# Antibody substitutions against a polyhydroxyalkanoic acid system protein

The target is a polyhydroxyalkanoic acid system protein from Myxococcia: MAKVVVQQNHSLSPDEAISKIAGFQEMMAKYGVKAKWKGHHADLKGLGVSGSIDVSDSEVVVTLKLGMMAKAAGVDADRLKKSIEKRLGPALSDG

The starting antibody Fv, numbered sequentially along each chain: VH: QVQLVQSGAEVKKPGASVKVSCKAFGYNFTLVFIHWVRQAPGQGLEWVGWILMTRGNTNYAQKFQGRVTMTRDTSISTAYMELSRLRSDDTAVYYCARYDLRKADELIWGQGTMVTVSS VL: DIQMTQSPSSVSASVGDRVTIACRASESVDSYLNWYQQRPGKAPQLLIYAADDLLSGVPSRFSGSGSGTDFTLTINSLQPEDFATYYCQQSYSTPYTFGGGTKLEIK

Folding the sequences together gives this model.
């Protein structure tokens, strides 16, 4: 099972950071991955991917685990990591 | 709106092969897997394998490796499962099921195909 | 192969009862656990995926819980249409094995 971890610094409050990453959550929902929030932690769950989002005062950490169906469909861990970085960086940019 | 229609019931002798089809009606698909699951009379569900419709790659349960072949024809949106060297304990209803990674809450089953293996 | 053990194998209950069905995996499947309902003569229907995510259109009286090796399907306030056979399935690693089923019958 391939694992992807993306860390992005920010200077926002955790609640503000969560609101700024709404576009990332919408993209994941397009692939059937739902975020279930409890405070500043989310579980990410779907048929081909699972993981988490952890939001602190200084960073957002996204962790994804790719299942066999996602890998078989051609999801590449390195490309996925870069894609997530490309979305999170701008979303959290003034932080 | 997507519907899976499977080929009709089959009666086979031990040692023969069977090929079951599963035709999807509706929208074209990417990232769609067709899973095959069987159920012997009065028994539970048993996973046979999957095929990715766009790439044709497959994954089979070990117990069927060497006897099962899954293929597809994307031009007619149809998946196939062929099981060879049939024996009486292969008697079951064979279902296809459509999994779309982009639509995690949209899972569709075919109606099932009864395959009876008897001498 | 990951073995899935369901209990009980059958349960007799009345409309309005609360029923709990257990599913245990022989090794961790994280949250890759599905629940299906099958009525006689019909194909199975997915109720819950990822341990606790209800499919759209599934009544809220159904709920799933658990992670790792121990999972539970709960039906609160049984309705007549809930009398069916229920299966768990792990989708962590191939083969994607099913539990043996739990037949829910009217008392």
């Amino acid at each position: 099972m391939a694992k992807v971890v993306v860390q992005q610094n920010h200077s926002l409050s955790p609640d503000e950071a969560i609101s700024k990453i709404a576009g990332f959550q919408e993209m994941m929902a397009k692939y059937g991955v739902k975020a279930k929030w409890k405070g500043h932690h989310a579980d990410l769950k779907g048929l081909g991917v699972s993981g988490s989002i952890d939001v602190s005062d200084s960073e957002v950490v996204v962790t994804l685990k790719l299942g066999m169906m996602a890998k078989a469909a051609g999801v590449d861990a390195d490309r996925l990591k870069k894609s997530i970085e490309k979305r999170l960086g701008p979303a959290l940019s003034d932080g | 709106q997507v519907q899976l229609v499977q080929s009709g019931a089959e009666v086979k002798k031990p040692g023969a092969s069977v090929k079951v089809s599963c035709k999807a009606f509706g929208y074209n698909f990417t990232l769609v897997f067709i899973h095959w699951v069987r159920q012997a009379p009065g028994q539970g569900l048993e996973w046979v394998g999957w095929i990715l419709m766009t790439r044709g790659n497959t994954n089979y349960a070990q117990k069927f490796q060497g006897r099962v072949t899954m293929t597809r024809d994307t031009s007619i949106s149809t998946a196939y499962m062929e099981l060879s060297r049939l024996r009486s304990d292969d008697t079951a209803v064979y279902y296809c099921a459509r999994y779309d990674l982009r639509k995690a809450d949209e899972l569709i089953w075919g109606q099932g195909t009864m395959v009876t293996v008897s001498s | 192969d990951i073995q899935m053990t369901q209990s009980p194998s059958s349960v007799s209950a009345s409309v309005g009862d609360r029923v709990t069905i257990a599913c245990r995996a022989s090794e961790s499947v994280d949250s890759y656990l599905n629940w299906y309902q099958q009525r006689p003569g019909k194909a199975p229907q997915l109720l819950i995926y990822a341990a606790d995510d209800l499919l759209s259109g599934v009544p809220s009286r159904f709920s799933g819980s658990g992670s790792g090796t121990d999972f539970t399907l709960t039906i609160n306030s049984l309705q007549p249409e809930d009398f069916a056979t229920y299966y768990c399935q792990q989708s962590y690693s191939t083969p994607y094995t099913f539990g043996g089923g739990t037949k829910l019958e009217i008392k």

All structures and binding effects here are computed, not measured, and may be mistaken.

## CDR-H1, CDR-H3 and the VL face

Problem 1. VH L31, in CDR-H1, rests against target A73. What does VH L31M do?

Solution. It is predicted to improve binding greatly and becomes the baseline. Methionine keeps target A73 and reaches Y31, perhaps through its greater flexibility. Elsewhere, VH H35 meets target M69, and VL Y32 hydrogen-bonds to the target K65 backbone.

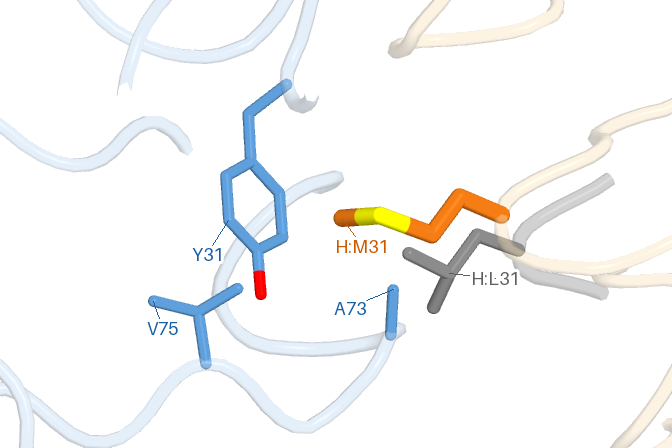
VH L31M, with the old side chain gray, the new one orange, and target Y31, A73 and V75 blue. In every panel, a dashed line is a polar contact in that particular model; a bond that most other predictions lack is treated as absent in the text.

Problem 2. VH R102, in CDR-H3, lies against target Y31. How does VH R102D fare?

Solution. It is far inferior by the score and is discarded. The antibody cannot be placed reliably. Short, acidic aspartate may be unable to cover the ring as arginine does.

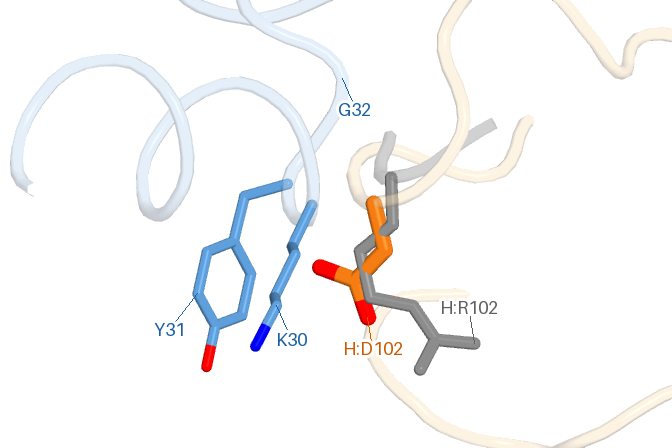
VH R102D beside target K30, Y31 and G32.

Problem 3. Framework residue VL Y49 hydrogen-bonds to target K34 and touches L47; VL Y92, in CDR-L3, touches target M1. What follows from VL Y49P/Y92S?

Solution. The pair is predicted to impair binding, so the baseline stays. Proline makes no lasting contact, and serine only grazes M1. VH H35 loses target M69, while VL Y32 loses target M1 and K65. Either missing ring could be responsible.

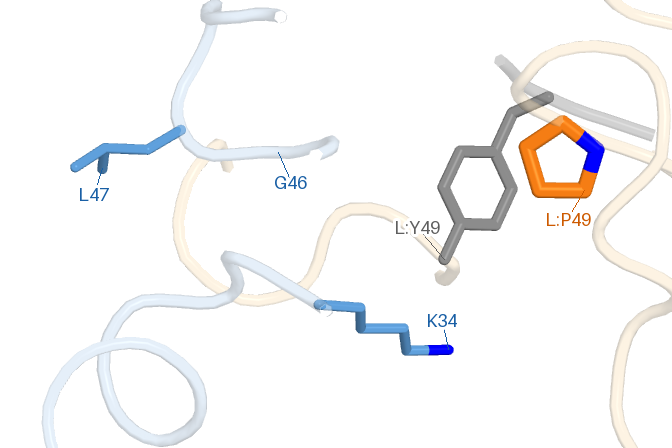
VL Y49P near target K34, G46 and L47.

Problem 4. VH A104, in CDR-H3, touches target L47. Does VH A104P matter?

Solution. Predicted binding is essentially unchanged, and alanine stays. Proline keeps target L47 and adds G32, without evident benefit.

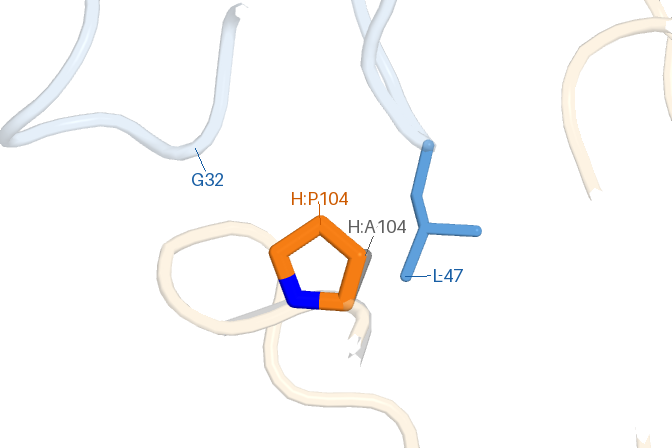
VH A104P with target G32 and L47.

Problem 5. VL Y49E puts an acid where tyrosine meets target K34 and L47. What happens?

Solution. It is predicted to destabilize the complex and is dropped. Despite the nearby lysine, glutamate finds no steady partner. The antibody shifts: VH L101 gains a backbone hydrogen bond with target L47, but VH A104 loses that leucine, and VL Y32 loses contacts at target G48 and S50. The ring probably helps seat the antibody.

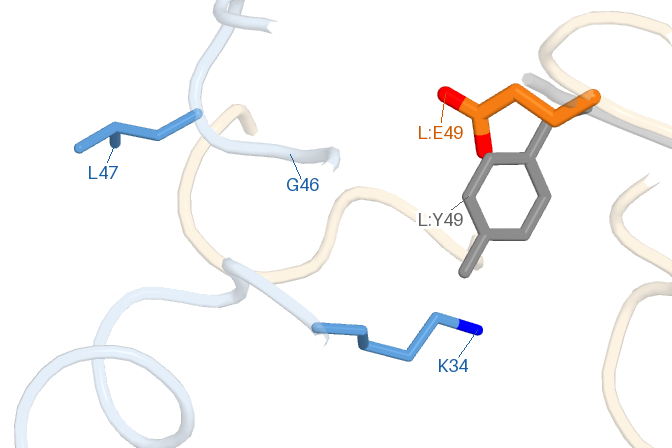
VL Y49E near target K34, G46 and L47.

Problem 6. VH L107, in CDR-H3, has no consistent target contact. What does VH L107T do?

Solution. This variant is superior by the score and becomes the baseline. Threonine merely brushes target L47, so the contacts do not explain the gain.

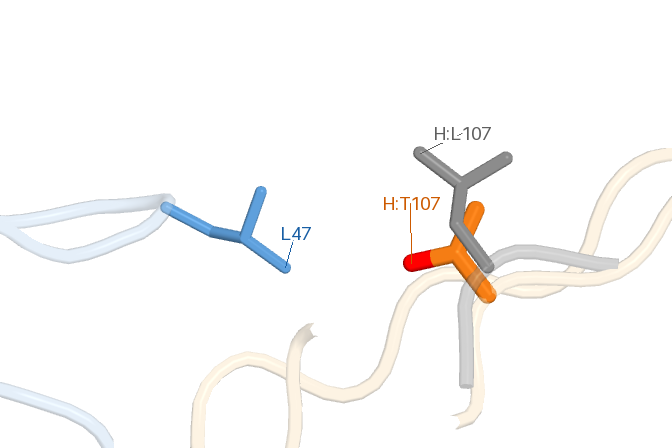
VH L107T with target L47.

Problem 7. VH A104 touches target L47, and VL D53, in CDR-L2, forms a salt bridge with target K36. How does VH A104P/VL D53I compare?

Solution. Binding is predicted to improve, and both substitutions join the baseline. Proline again adds target G32, while isoleucine lies along target K36 and K45, plausibly against their hydrocarbon stems. Proline's neutrality in trial 4 points toward isoleucine, though the two may cooperate.

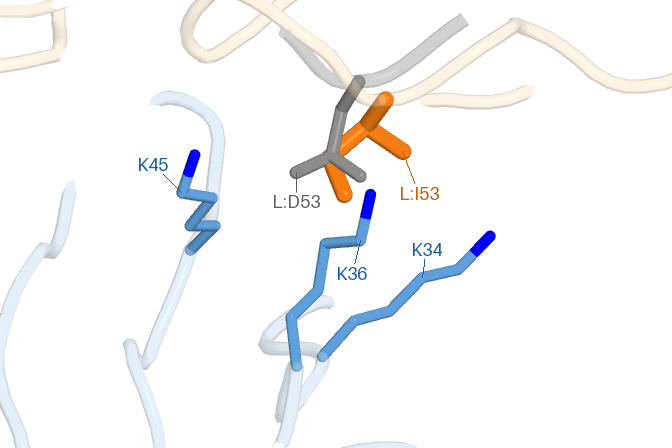
VL D53I near target K34, K36 and K45.

## The VH loops and VL framework

Problem 8. VH F33, in CDR-H1, contacts target M69, A72 and A73; VH L101, in CDR-H3, contacts target L47, M69 and A70. What comes of VH F33L/L101Q?

Solution. The pair is predicted to destabilize the complex severely and is rejected. No dependable binding arrangement emerges. Removing a ring, adding polarity to a nonpolar patch, or both could explain this.

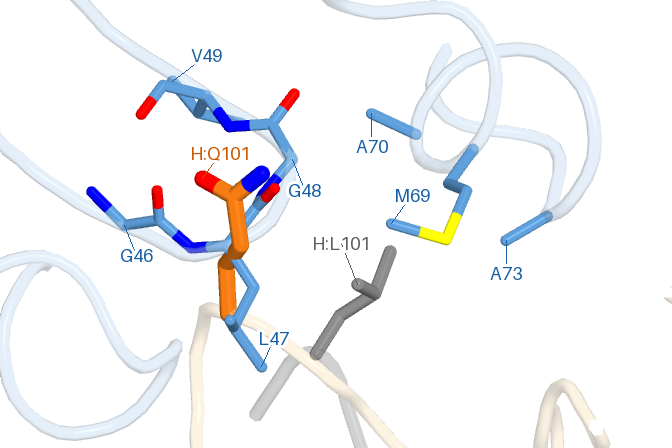
VH L101Q overlaid on the earlier pose, near target L47, M69, A70 and A73.

Problem 9. VH P104 touches target G32 and L47, and VL Y49 now rests on target G46 and L47. What about VH P104I/VL Y49M?

Solution. By the score it is far inferior, and the baseline holds. Isoleucine keeps only L47, methionine retains tyrosine's partners, and VL Y32 loses target G48. Proline's rigidity or tyrosine's flat shape may matter.

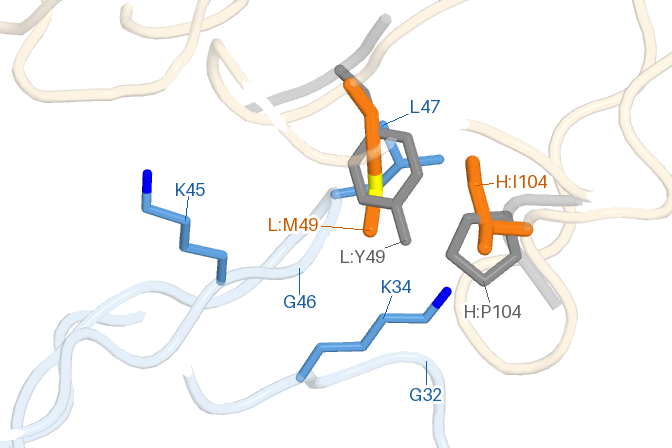
VL Y49M and VH P104I near target G32, G46 and L47.

Problem 10. VH R102 touches target Y31 and shares a backbone hydrogen bond with G32; VL Y49 covers target G46 and L47. How does VH R102H/VL Y49N fare?

Solution. It is predicted to impair binding sharply and is set aside. Histidine preserves arginine's contacts, while asparagine keeps only L47. The loss could reflect the missing tyrosine ring or arginine's reach and charge.

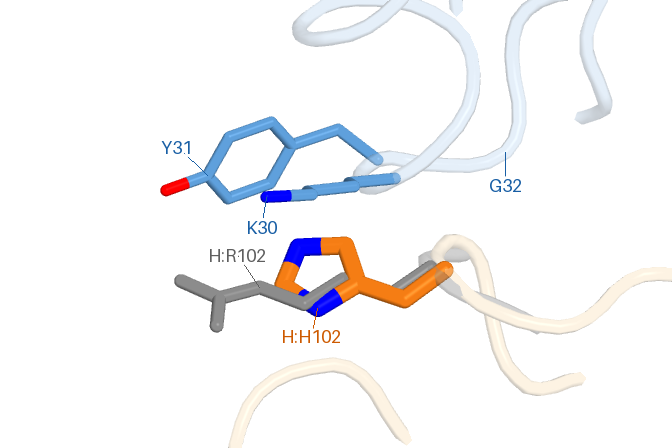
VH R102H beside target K30, Y31 and G32.

Problem 11. VH L101 sits among target L47, M69 and A70. What does VH L101R do?

Solution. Strong destabilization is predicted, so leucine stays. The antibody's placement becomes uncertain, probably because this nonpolar site accommodates a long, charged side chain poorly.

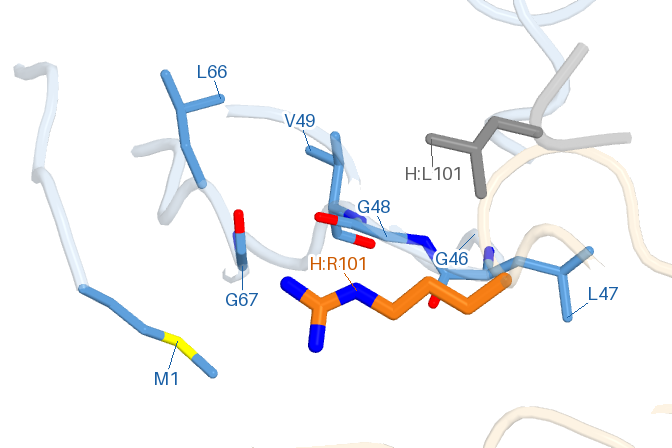
VH L101R overlaid on the earlier pose, near target L47, G48, V49 and L66.

Problem 12. VH L52, in CDR-H2, touches target A73, and VL Y49 meets target G46 and L47. What follows from VH L52S/VL Y49S?

Solution. The variant is far inferior by the score and is dropped. VH S52 loses steady contact, VL S49 only skims target L47, and VH Y99 loses that leucine too. Either small serine may leave a gap.

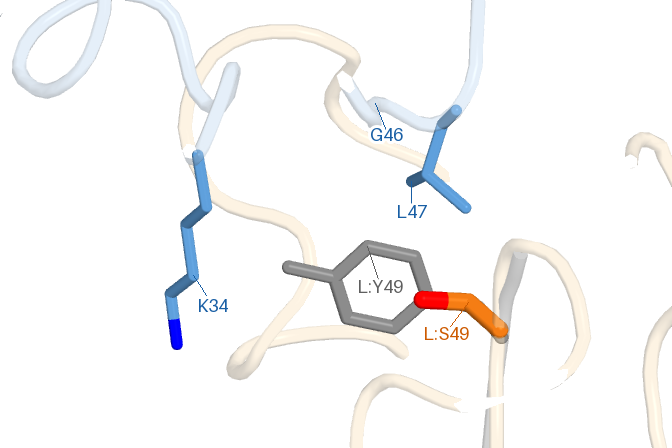
VL Y49S near target K34, G46 and L47.

Problem 13. VH F33 spans target M69, A72 and A73. How does VH F33I compare?

Solution. It is predicted to impair binding greatly, and phenylalanine stays. Isoleucine reaches only target M69, which VH H35 and W50 both lose. The hydrogen bond from VH N57 to target A72 also disappears, suggesting that the ring supports its neighbours' contacts.

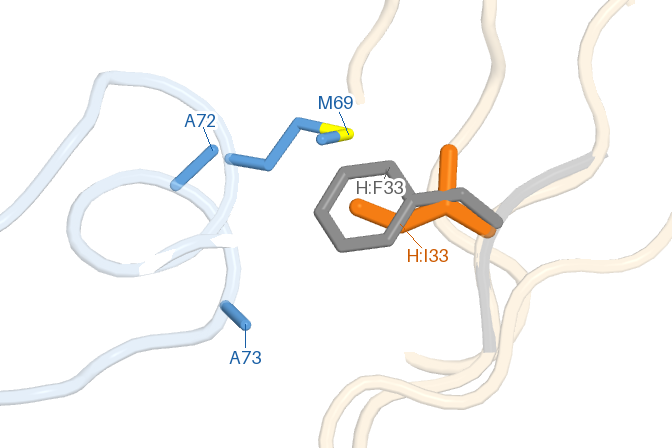
VH F33I with target M69, A72 and A73.

## CDR-H2, CDR-H1 and the VL loops

Problem 14. VH R55, in CDR-H2, lightly brushes target A72, A73 and G74. What does VH R55L change?

Solution. The score is about level, and the baseline stands. Leucine grazes only target A72, whose backbone loses its hydrogen bond with VH N57. These contacts seem to contribute little.

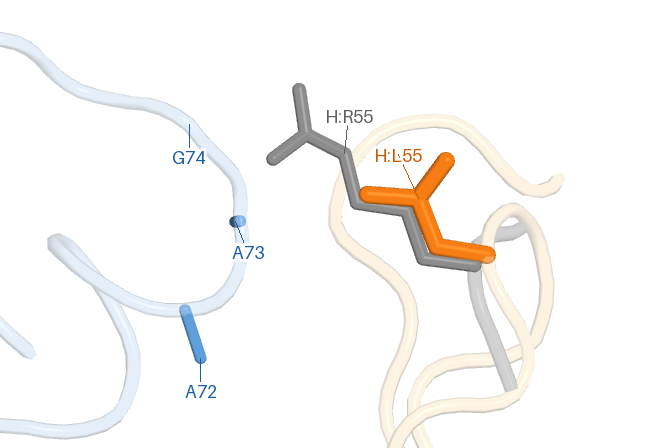
VH R55L near target A72, A73 and G74.

Problem 15. VH R55W replaces the same glancing contacts with a large ring. What results?

Solution. Predicted binding hardly moves, so arginine remains. Tryptophan settles against target A73 and G74, and VL D52 gains packing against target K36. Extra contact here apparently brings no net benefit.

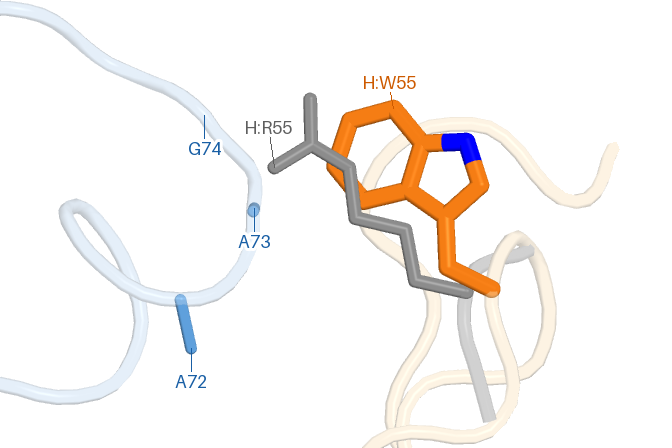
VH R55W near target A72, A73 and G74.

Problem 16. VL T94, in CDR-L3, lies against target M68. How does VL T94I fare?

Solution. It is comparable by the score and is not adopted. Isoleucine touches the same methionine, suggesting that either branched side chain serves.

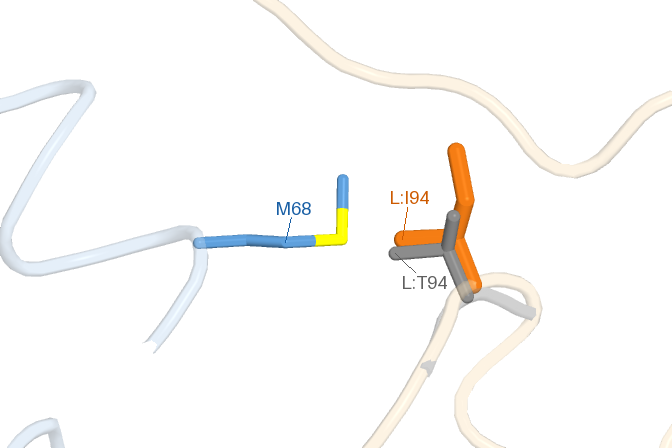
VL T94I with target M68.

Problem 17. VH N57 hydrogen-bonds to the target A72 backbone, and VL D30, in CDR-L1, forms a salt bridge with target K65. What does VH N57G/VL D30S do?

Solution. Predicted stability is much the same, and the baseline is kept. Both interactions vanish, with serine just reaching target S50. Water may compensate for these polar partners.

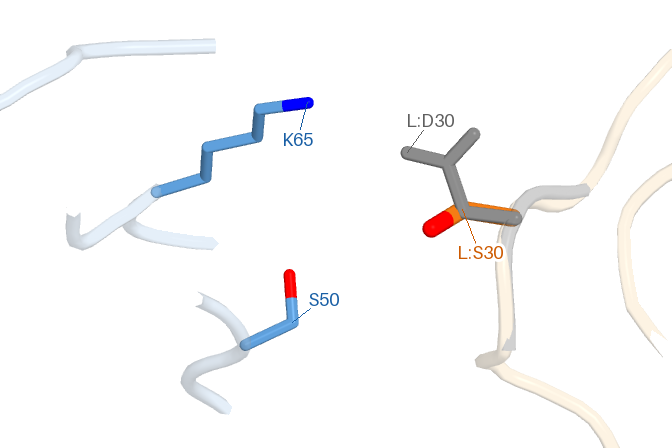
VL D30S near target S50 and K65.

Problem 18. VH F33 covers target M69, A72 and A73, while VL I53 lies along target K36 and K45. What comes of VH F33T/VL I53Y?

Solution. The pair is predicted to destabilize the complex greatly and is discarded. Tyrosine keeps both lysines and adds target K34, hydrogen-bonding to its backbone, while the VL D52 backbone bonds to target K36. Threonine, however, scarcely reaches target M69, which VH H35 and W50 lose. The resemblance to trial 13 implicates the missing phenylalanine without isolating it.

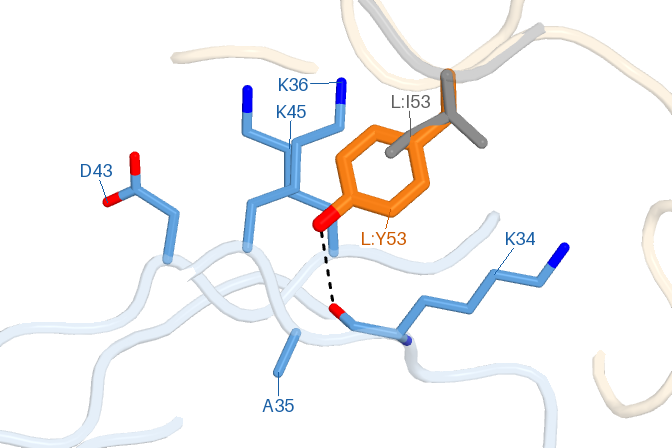
VL I53Y near target K34, K36 and K45.

## The whole interface

The best design comes from trial 7, carries VH L31M/A104P/L107T and VL D53I, and is far superior to the start by the score.

Its sequence: VH: QVQLVQSGAEVKKPGASVKVSCKAFGYNFTMVFIHWVRQAPGQGLEWVGWILMTRGNTNYAQKFQGRVTMTRDTSISTAYMELSRLRSDDTAVYYCARYDLRKPDETIWGQGTMVTVSS VL: DIQMTQSPSSVSASVGDRVTIACRASESVDSYLNWYQQRPGKAPQLLIYAADILLSGVPSRFSGSGSGTDFTLTINSLQPEDFATYYCQQSYSTPYTFGGGTKLEIK

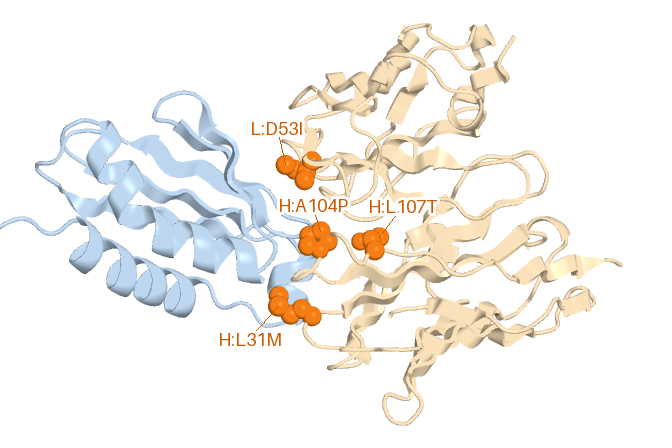
The final complex, with the target pale blue, the binder pale orange and side chains that differ from the start as orange spheres.

The predictions favor nonpolar cover for the target's L47 loop and its helical M69, A70, A72 and A73. The clearest preferences are an aromatic ring at VH F33, supported by H35 and W50, an uncharged leucine at VH L101, and tyrosine at VL Y49. Beside target Y31, VH R102 is strongly preferred to aspartate.

They also favor flexible VH M31, although its contact with target Y31 does not persist in the final model, and small, polar VH T107. At target K36 and K45, acidic VL D52 sits beside nonpolar VL I53, whose benefit appears together with VH P104. Support for keeping VH L52 and VL Y92 comes only from paired substitutions.

VH R55 and N57 and VL D30 and T94 tolerate the changes tried. For predicted binding, avoid shrinking VH F33, putting charge at VH L101, making VH R102 acidic or removing the ring of VL Y49.